Mutations in a nanobody against a Planctomycetota RNA-binding protein

The target was an RNA-binding protein from a Planctomycetota bacterium, possibly a single domain of it.

Target sequence: MAGSNEISRRDGLTLAQAVKAAGLAETGGQGKFIIREGQIRVNGVPETKPGAQLKVGDRIAMDGEPEWIVTE

Starting nanobody, numbered sequentially along the chain: EVQLVESGGGVVQPGGSLRLSCVASRIPVSSLTIAWYRQTPGNQRDWLATIWSSGRINYADSVKGRFTVSRDNAKNTVYLQMNSLRPEDTALYYCRDYNTNYWGQGTLVTVSS

Predicted complex (target, then binder):
């Protein structure tokens, strides 16, 4: 089902916000921490900046978790 | 304040196995998010695996399939089972609590013939 692994960008979405929204971390602080350590990939490449702006179509991945896609 | 003590390191031959322990004190391990790291001299610590308080587990690609994390709440311990060990796994191994950002002292694993 397409809606189960999608995060709407709307008027802006940072990687930290997406990681929290996807439930990939248990708190916002943990989310930023795992991003800074390179545990989160955007389009197959580790992204270490929690404030990185995401675009529609970006794919967010963490080992052992379903991939998430940024939508409108 | 939580404290974490790593143990179980030692010398093993290539292809061997070891189980590392991360014993937590003062806080139930079931409420902690614990990650394993390793470090070789002159290098940064490499993340290996995380067990979240929920029980969800994530592994780095470099160890997926060879290393397994588990948790024993009764012993207040997180384990790292390391199989099919290689010389490049030689390192000082640490566990870390994400909530307090506390690092243990580390336990040395040496894989050599």
């Amino acid at each position: 089902m397409a809606g189960s692994n999608e995060i709407s960008r709307r008027d802006g979405l940072t990687l930290a916000q997406a990681v929290k929204a996807a439930g990939l971390a248990e708190t916002g602080g943990q989310g930023k921490f795992i991003i800074r350590e390179g545990q989160i990939r955007v389009n197959g490449v580790p992204e270490t900046k929690p404030g990185a702006q995401l675009k529609v179509g970006d794919r967010i991945a963490m080992d052992g978790e379903p991939e998430w896609i940024v939508t409108e | 304040e939580v404290q974490l003590v790593e143990s179980g390191g030692g010398v093993v031959q290539p292809g061997g196995s070891l189980r590392l322990s991360c014993v937590a004190s003062r806080i139930p391990v079931s409420s902690l998010t614990i990650a394993w790291y390793r470090q070789t001299p002159g290098n940064q610590r490499d993340w290996l695996a995380t067990i979240w308080s929920s029980g969800r587990i994530n592994y780095a690609d470099s160890v997926k399939g060879r290393f397994t994390v588990s948790r024993d709440n009764a012993k207040n311990t997180v384990y790292l089972q390391m199989n099919s060990l290689r010389p490049e796994d030689t390192a000082l191994y640490y566990c870390r609590d994400y909530n307090t950002n506390y690092w243990g002292q580390g336990t040395l694993v040496t894989v050599s013939s």

Every structure and binding outcome here came from computation, and none was measured.

1. We began with p.Trp52Phe and p.Tyr98Arg, and predicted affinity fell sharply against the starting design, our first reference. Trp52, in CDR2, had rested on target Ala25, Glu26, Gln30 and Ile34. Tyr98, in CDR3, had lain against target Gln30, Phe33 and Ile34 and hydrogen-bonded to Gln39. The mutant had no reliable pose, and either mutation could have been responsible.

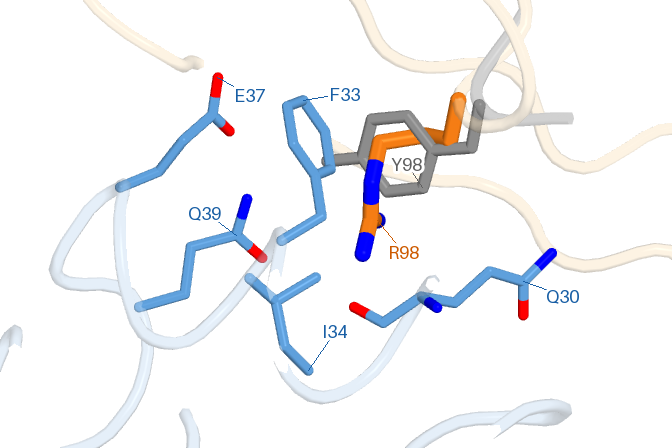
Here p.Tyr98Arg is overlaid on the earlier pose, with the old side chain gray, the new one orange, and target residues including Phe33, Ile34 and Gln39 blue. Here and below, any dashes link polar atoms that lie close in one sampled model; the text counts only contacts that most of the models share.

2. In the model, p.Asn99Asp left affinity much higher. Asn99, in CDR3, had only grazed target Gln30, whereas aspartate hydrogen-bonded to it, plausibly because a carboxylate is a stronger acceptor. Elsewhere, binder Ser54 gained a hydrogen bond to target Glu26, and Trp47 and Asp61 settled against target Asp63, while Ser53 and Arg56 lost some contacts. This became the reference.

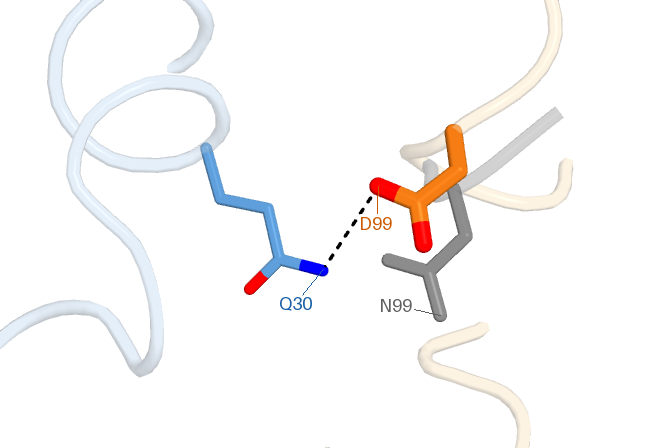
The p.Asn99Asp mutation is shown with target Gln30.

3. After p.Tyr98Arg alone, the binder showed a large loss in predicted affinity, and no dependable pose emerged. Arginine is flexible and charged, so it was probably a poor substitute for a ring lying against target Phe33 and Ile34.

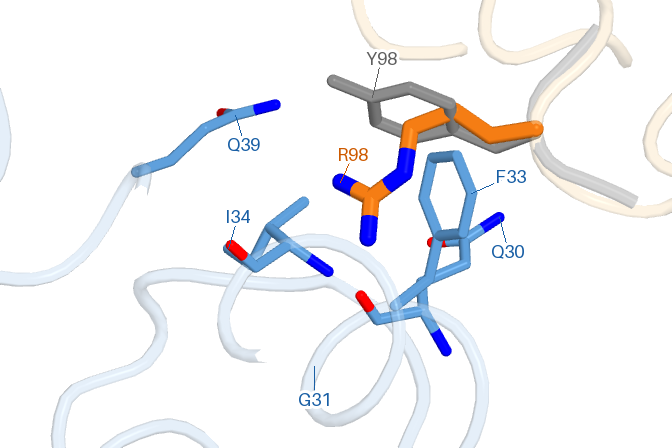
The p.Tyr98Arg mutation is overlaid on the earlier pose near target Gln30, Phe33, Ile34 and Gln39.

4. With p.Thr33Ile and p.Ser53Gly, the modelled interaction was strongly disfavoured. Binder Thr33, in CDR1, and Ser53, in CDR2, had both hydrogen-bonded to target Glu26. Neither replacement offered a hydroxyl, and glycine may also have loosened the loop. The mutant could not be placed with confidence, and the two effects could not be separated.

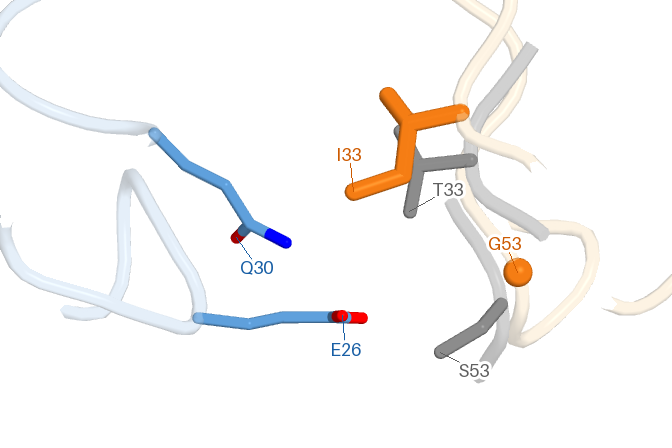
The p.Thr33Ile and p.Ser53Gly mutations are shown with target Glu26 and Gln30.

5. The mutant carrying p.Trp52Asp and p.Ser54Asp was predicted to bind far less strongly. Trp52 had covered target Ala25, Glu26 and Gln30, and Ser54 had hydrogen-bonded to Glu26 through both backbone and side chain. Losing the ring and putting two negative charges near a glutamate could each explain the lack of a credible pose.

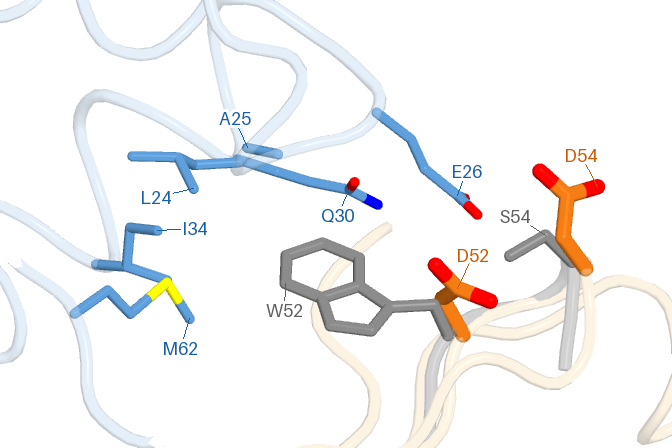
The p.Trp52Asp and p.Ser54Asp mutations are overlaid on the earlier pose near target Ala25, Glu26 and Gln30.

6. Predicted affinity for p.Tyr98Trp with p.Asp99Leu went down steeply, and the pose was uncertain. Tryptophan lacked the hydroxyl with which Tyr98 could reach target Gln39, and leucine could not reproduce the hydrogen bond to target Gln30. Either might have mattered.

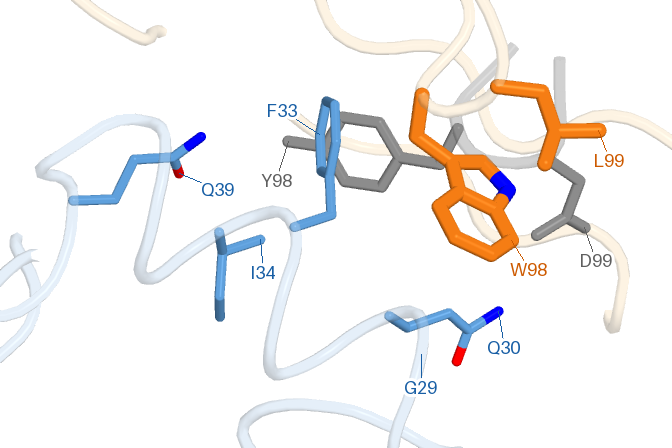
The p.Tyr98Trp and p.Asp99Leu mutations are shown with target Gln30, Phe33, Ile34 and Gln39.

7. It seemed that p.Ser54His left computed affinity much lower. Yet histidine kept both kinds of hydrogen bond to target Glu26 and added packing against it. Binder Ser53 regained a backbone bond to Glu26, while Trp47 lost its packing on target Asp63. These contacts did not explain so large a drop.

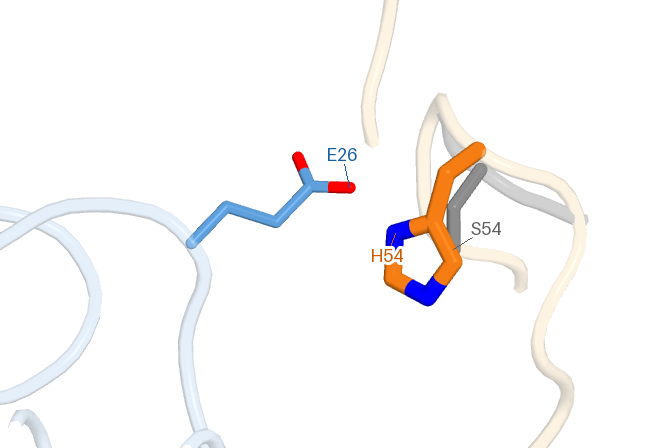
The p.Ser54His mutation is shown with target Glu26.

8. After p.Trp52Phe by itself, the binder suffered a large predicted loss relative to the reference, with no trustworthy pose. Phenylalanine is still aromatic, but its single ring probably covered less of the target surface around Ala25, Glu26 and Gln30.

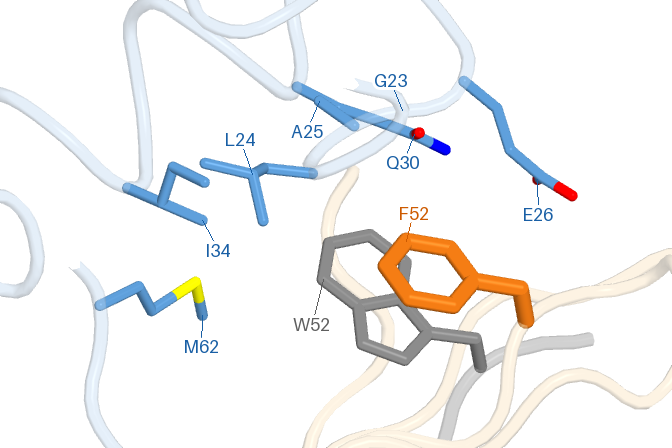
The p.Trp52Phe mutation is shown with target Ala25, Glu26, Gln30 and Ile34.

9. When p.Trp52Phe and p.Tyr98Arg were paired again, now alongside Asp99, the predicted interaction was heavily disfavoured. No reliable pose was found. Each mutation had already been costly alone, and the aspartate evidently could not compensate for altering both rings that flanked target Gln30.

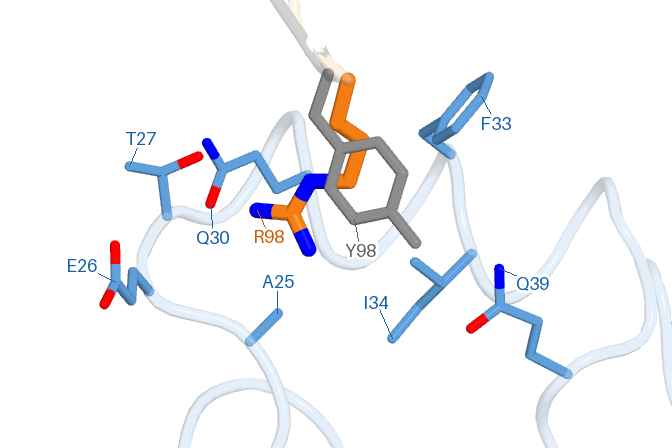
The p.Tyr98Arg mutation is overlaid on the earlier pose near target Gln30, Phe33 and Ile34.

10. The mutant with p.Ser53Lys and p.Thr100Ser was expected to bind more strongly. Ser53 had hydrogen-bonded to target Glu26, while lysine merely brushed it. Position 100, in CDR3, made no steady target contact before or after. A positive charge near the glutamate may have helped, but the contacts did not account for the gain, and neither mutation was tested alone. Both were carried into the new reference.

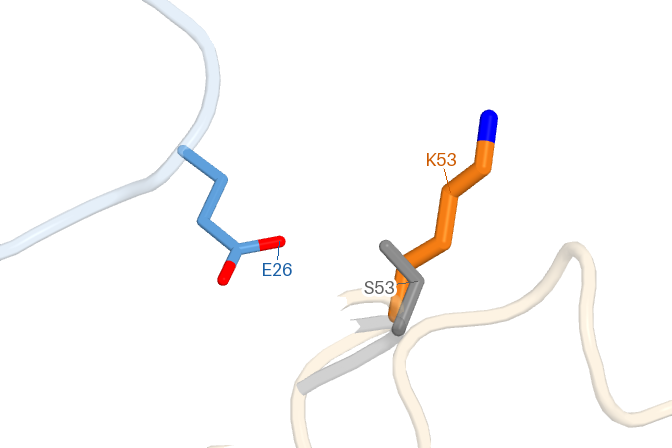
The p.Ser53Lys mutation is shown with target Glu26.

11. Predicted affinity for p.Tyr59Trp with p.Tyr98Trp dropped a long way, leaving no convincing pose. Tyr59, in CDR2, had only skimmed target Asp63 and Gly64. Tyr98, with its packing and its bond to target Gln39, was the likelier source of the loss, although tryptophan was never tried there on its own.

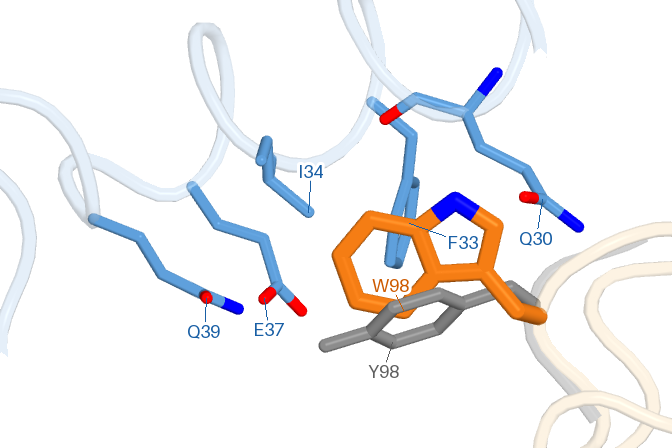
The p.Tyr98Trp mutation is overlaid on the earlier pose near target Phe33, Ile34 and Gln39.

12. By the prediction, p.Asp99Met left affinity far lower, and the binder could not be placed reliably. Aspartate had hydrogen-bonded to target Gln30, and a longer, largely nonpolar side chain presumably could not stand in for it.

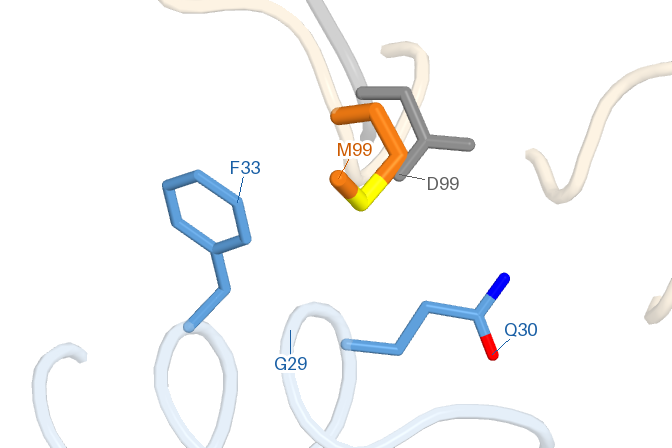
The p.Asp99Met mutation is shown with target Gly29, Gln30 and Phe33.

13. After p.Thr33Ser and p.Lys53Ser, the binder showed a loss in computed affinity. In the reference, binder Thr33 had lightly touched target Glu26 and Gln30, and Lys53 had just reached Glu26. Both serines hydrogen-bonded to Glu26, so added bonds did not guarantee a better prediction. The result fitted a benefit from the lysine's charge, but the change at position 33 could also have been the cause.

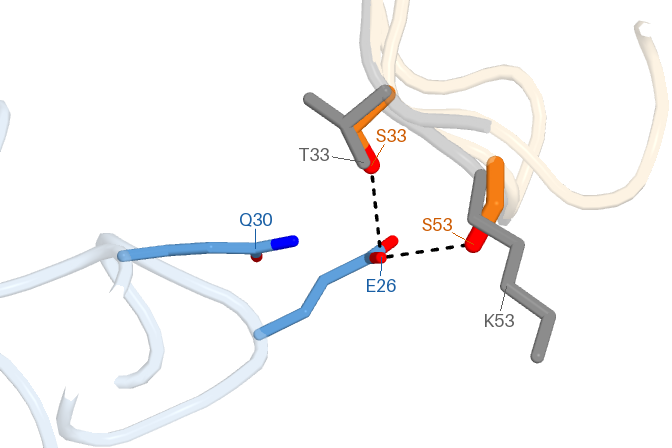
The p.Thr33Ser and p.Lys53Ser mutations are shown with target Glu26 and Gln30.

14. Under p.Asp99Phe, interaction with the target was strongly disfavoured in the model, and no dependable pose remained. Like methionine, phenylalanine brought greasy bulk in place of the bond to target Gln30, suggesting that this position needed a compact polar group.

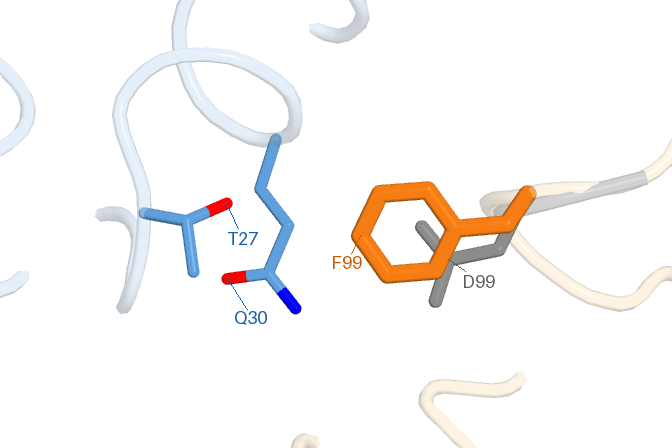
The p.Asp99Phe mutation is shown with target Thr27 and Gln30.

15. The mutant combining p.Trp52Leu and p.Lys53Thr was predicted to bind much less strongly and had no credible pose. Leucine lacked the broad face that Trp52 had laid on target Ala25, Glu26, Gln30 and Ile34, while threonine removed the positive charge near Glu26. The earlier phenylalanine result made position 52 the likelier cause.

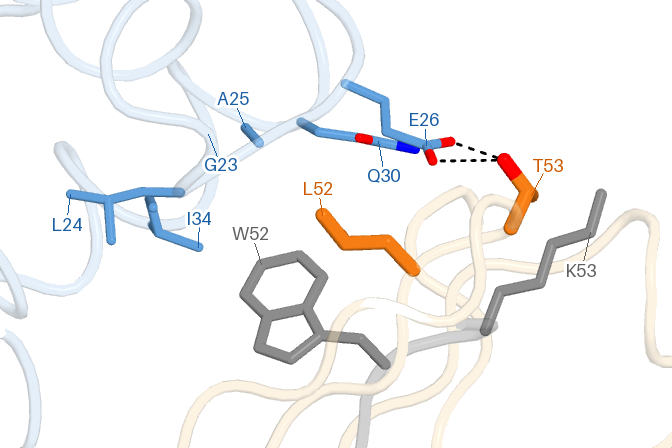
The p.Trp52Leu and p.Lys53Thr mutations are shown with target Ala25, Glu26, Gln30 and Ile34.

16. Predicted affinity for p.Trp52Tyr went down sharply, again without a reliable pose. Tyrosine offered a ring and a hydrogen-bond donor, but apparently could not match the size and shape of tryptophan across target Ala25, Glu26, Gln30 and Ile34.

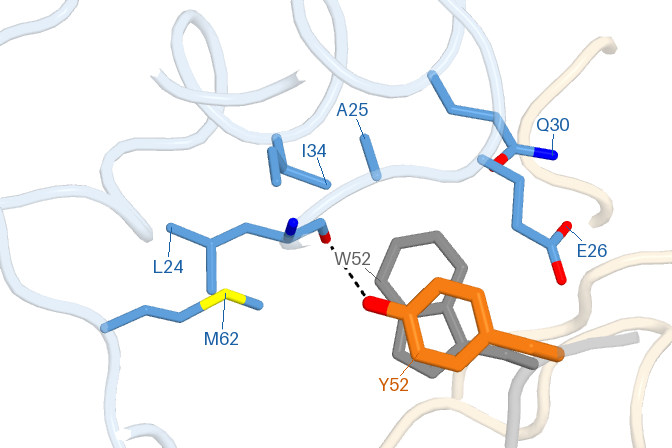
The p.Trp52Tyr mutation is shown with target Ala25, Glu26, Gln30 and Ile34.

The best design overall was mutant 10, carrying p.Ser53Lys, p.Asn99Asp and p.Thr100Ser. It had a confidently modelled interface and was predicted to bind far better than the starting nanobody.

Final sequence: EVQLVESGGGVVQPGGSLRLSCVASRIPVSSLTIAWYRQTPGNQRDWLATIWKSGRINYADSVKGRFTVSRDNAKNTVYLQMNSLRPEDTALYYCRDYDSNYWGQGTLVTVSS

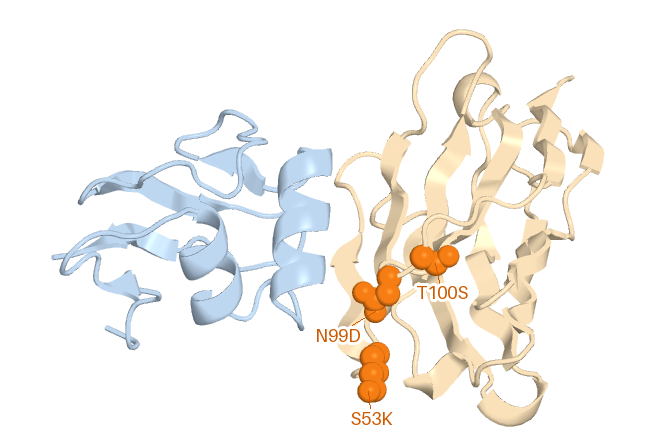
The whole final complex shows the target in pale blue and the binder in pale orange, with side chains that differ from the start as orange spheres.

So what did this target want? The predictions favoured two aromatic binder residues against its helical Gln30, Phe33 and Ile34: tryptophan at 52, which also covered the loop at Ala25 and Glu26, and tyrosine at 98, which also bonded to Gln39. Beside them, they favoured aspartate at 99 as a partner for Gln30. Near target Glu26, they preferred serine to histidine at 54, with lysine at 53 a plausible but unisolated benefit.

The rest of the interface was never mutated. Binder Tyr37 bonded to target Glu37, Arg96 lay on Phe33, and Trp47 on Gln39 and Asp63. Binder Arg56 formed a salt bridge with target Glu65 and bonded to the backbone of Gly23 and Leu24. Binder Asn58 met target Met62 and Glu65, and Asp61 contacted Asp63 despite their like charges.

The predictions argued against smaller side chains at 52, even aromatic ones, against arginine and possibly tryptophan at 98, and against hydrophobic residues at 99. Less certainly, they also discouraged adding negative charge or stripping away polar groups beside target Glu26.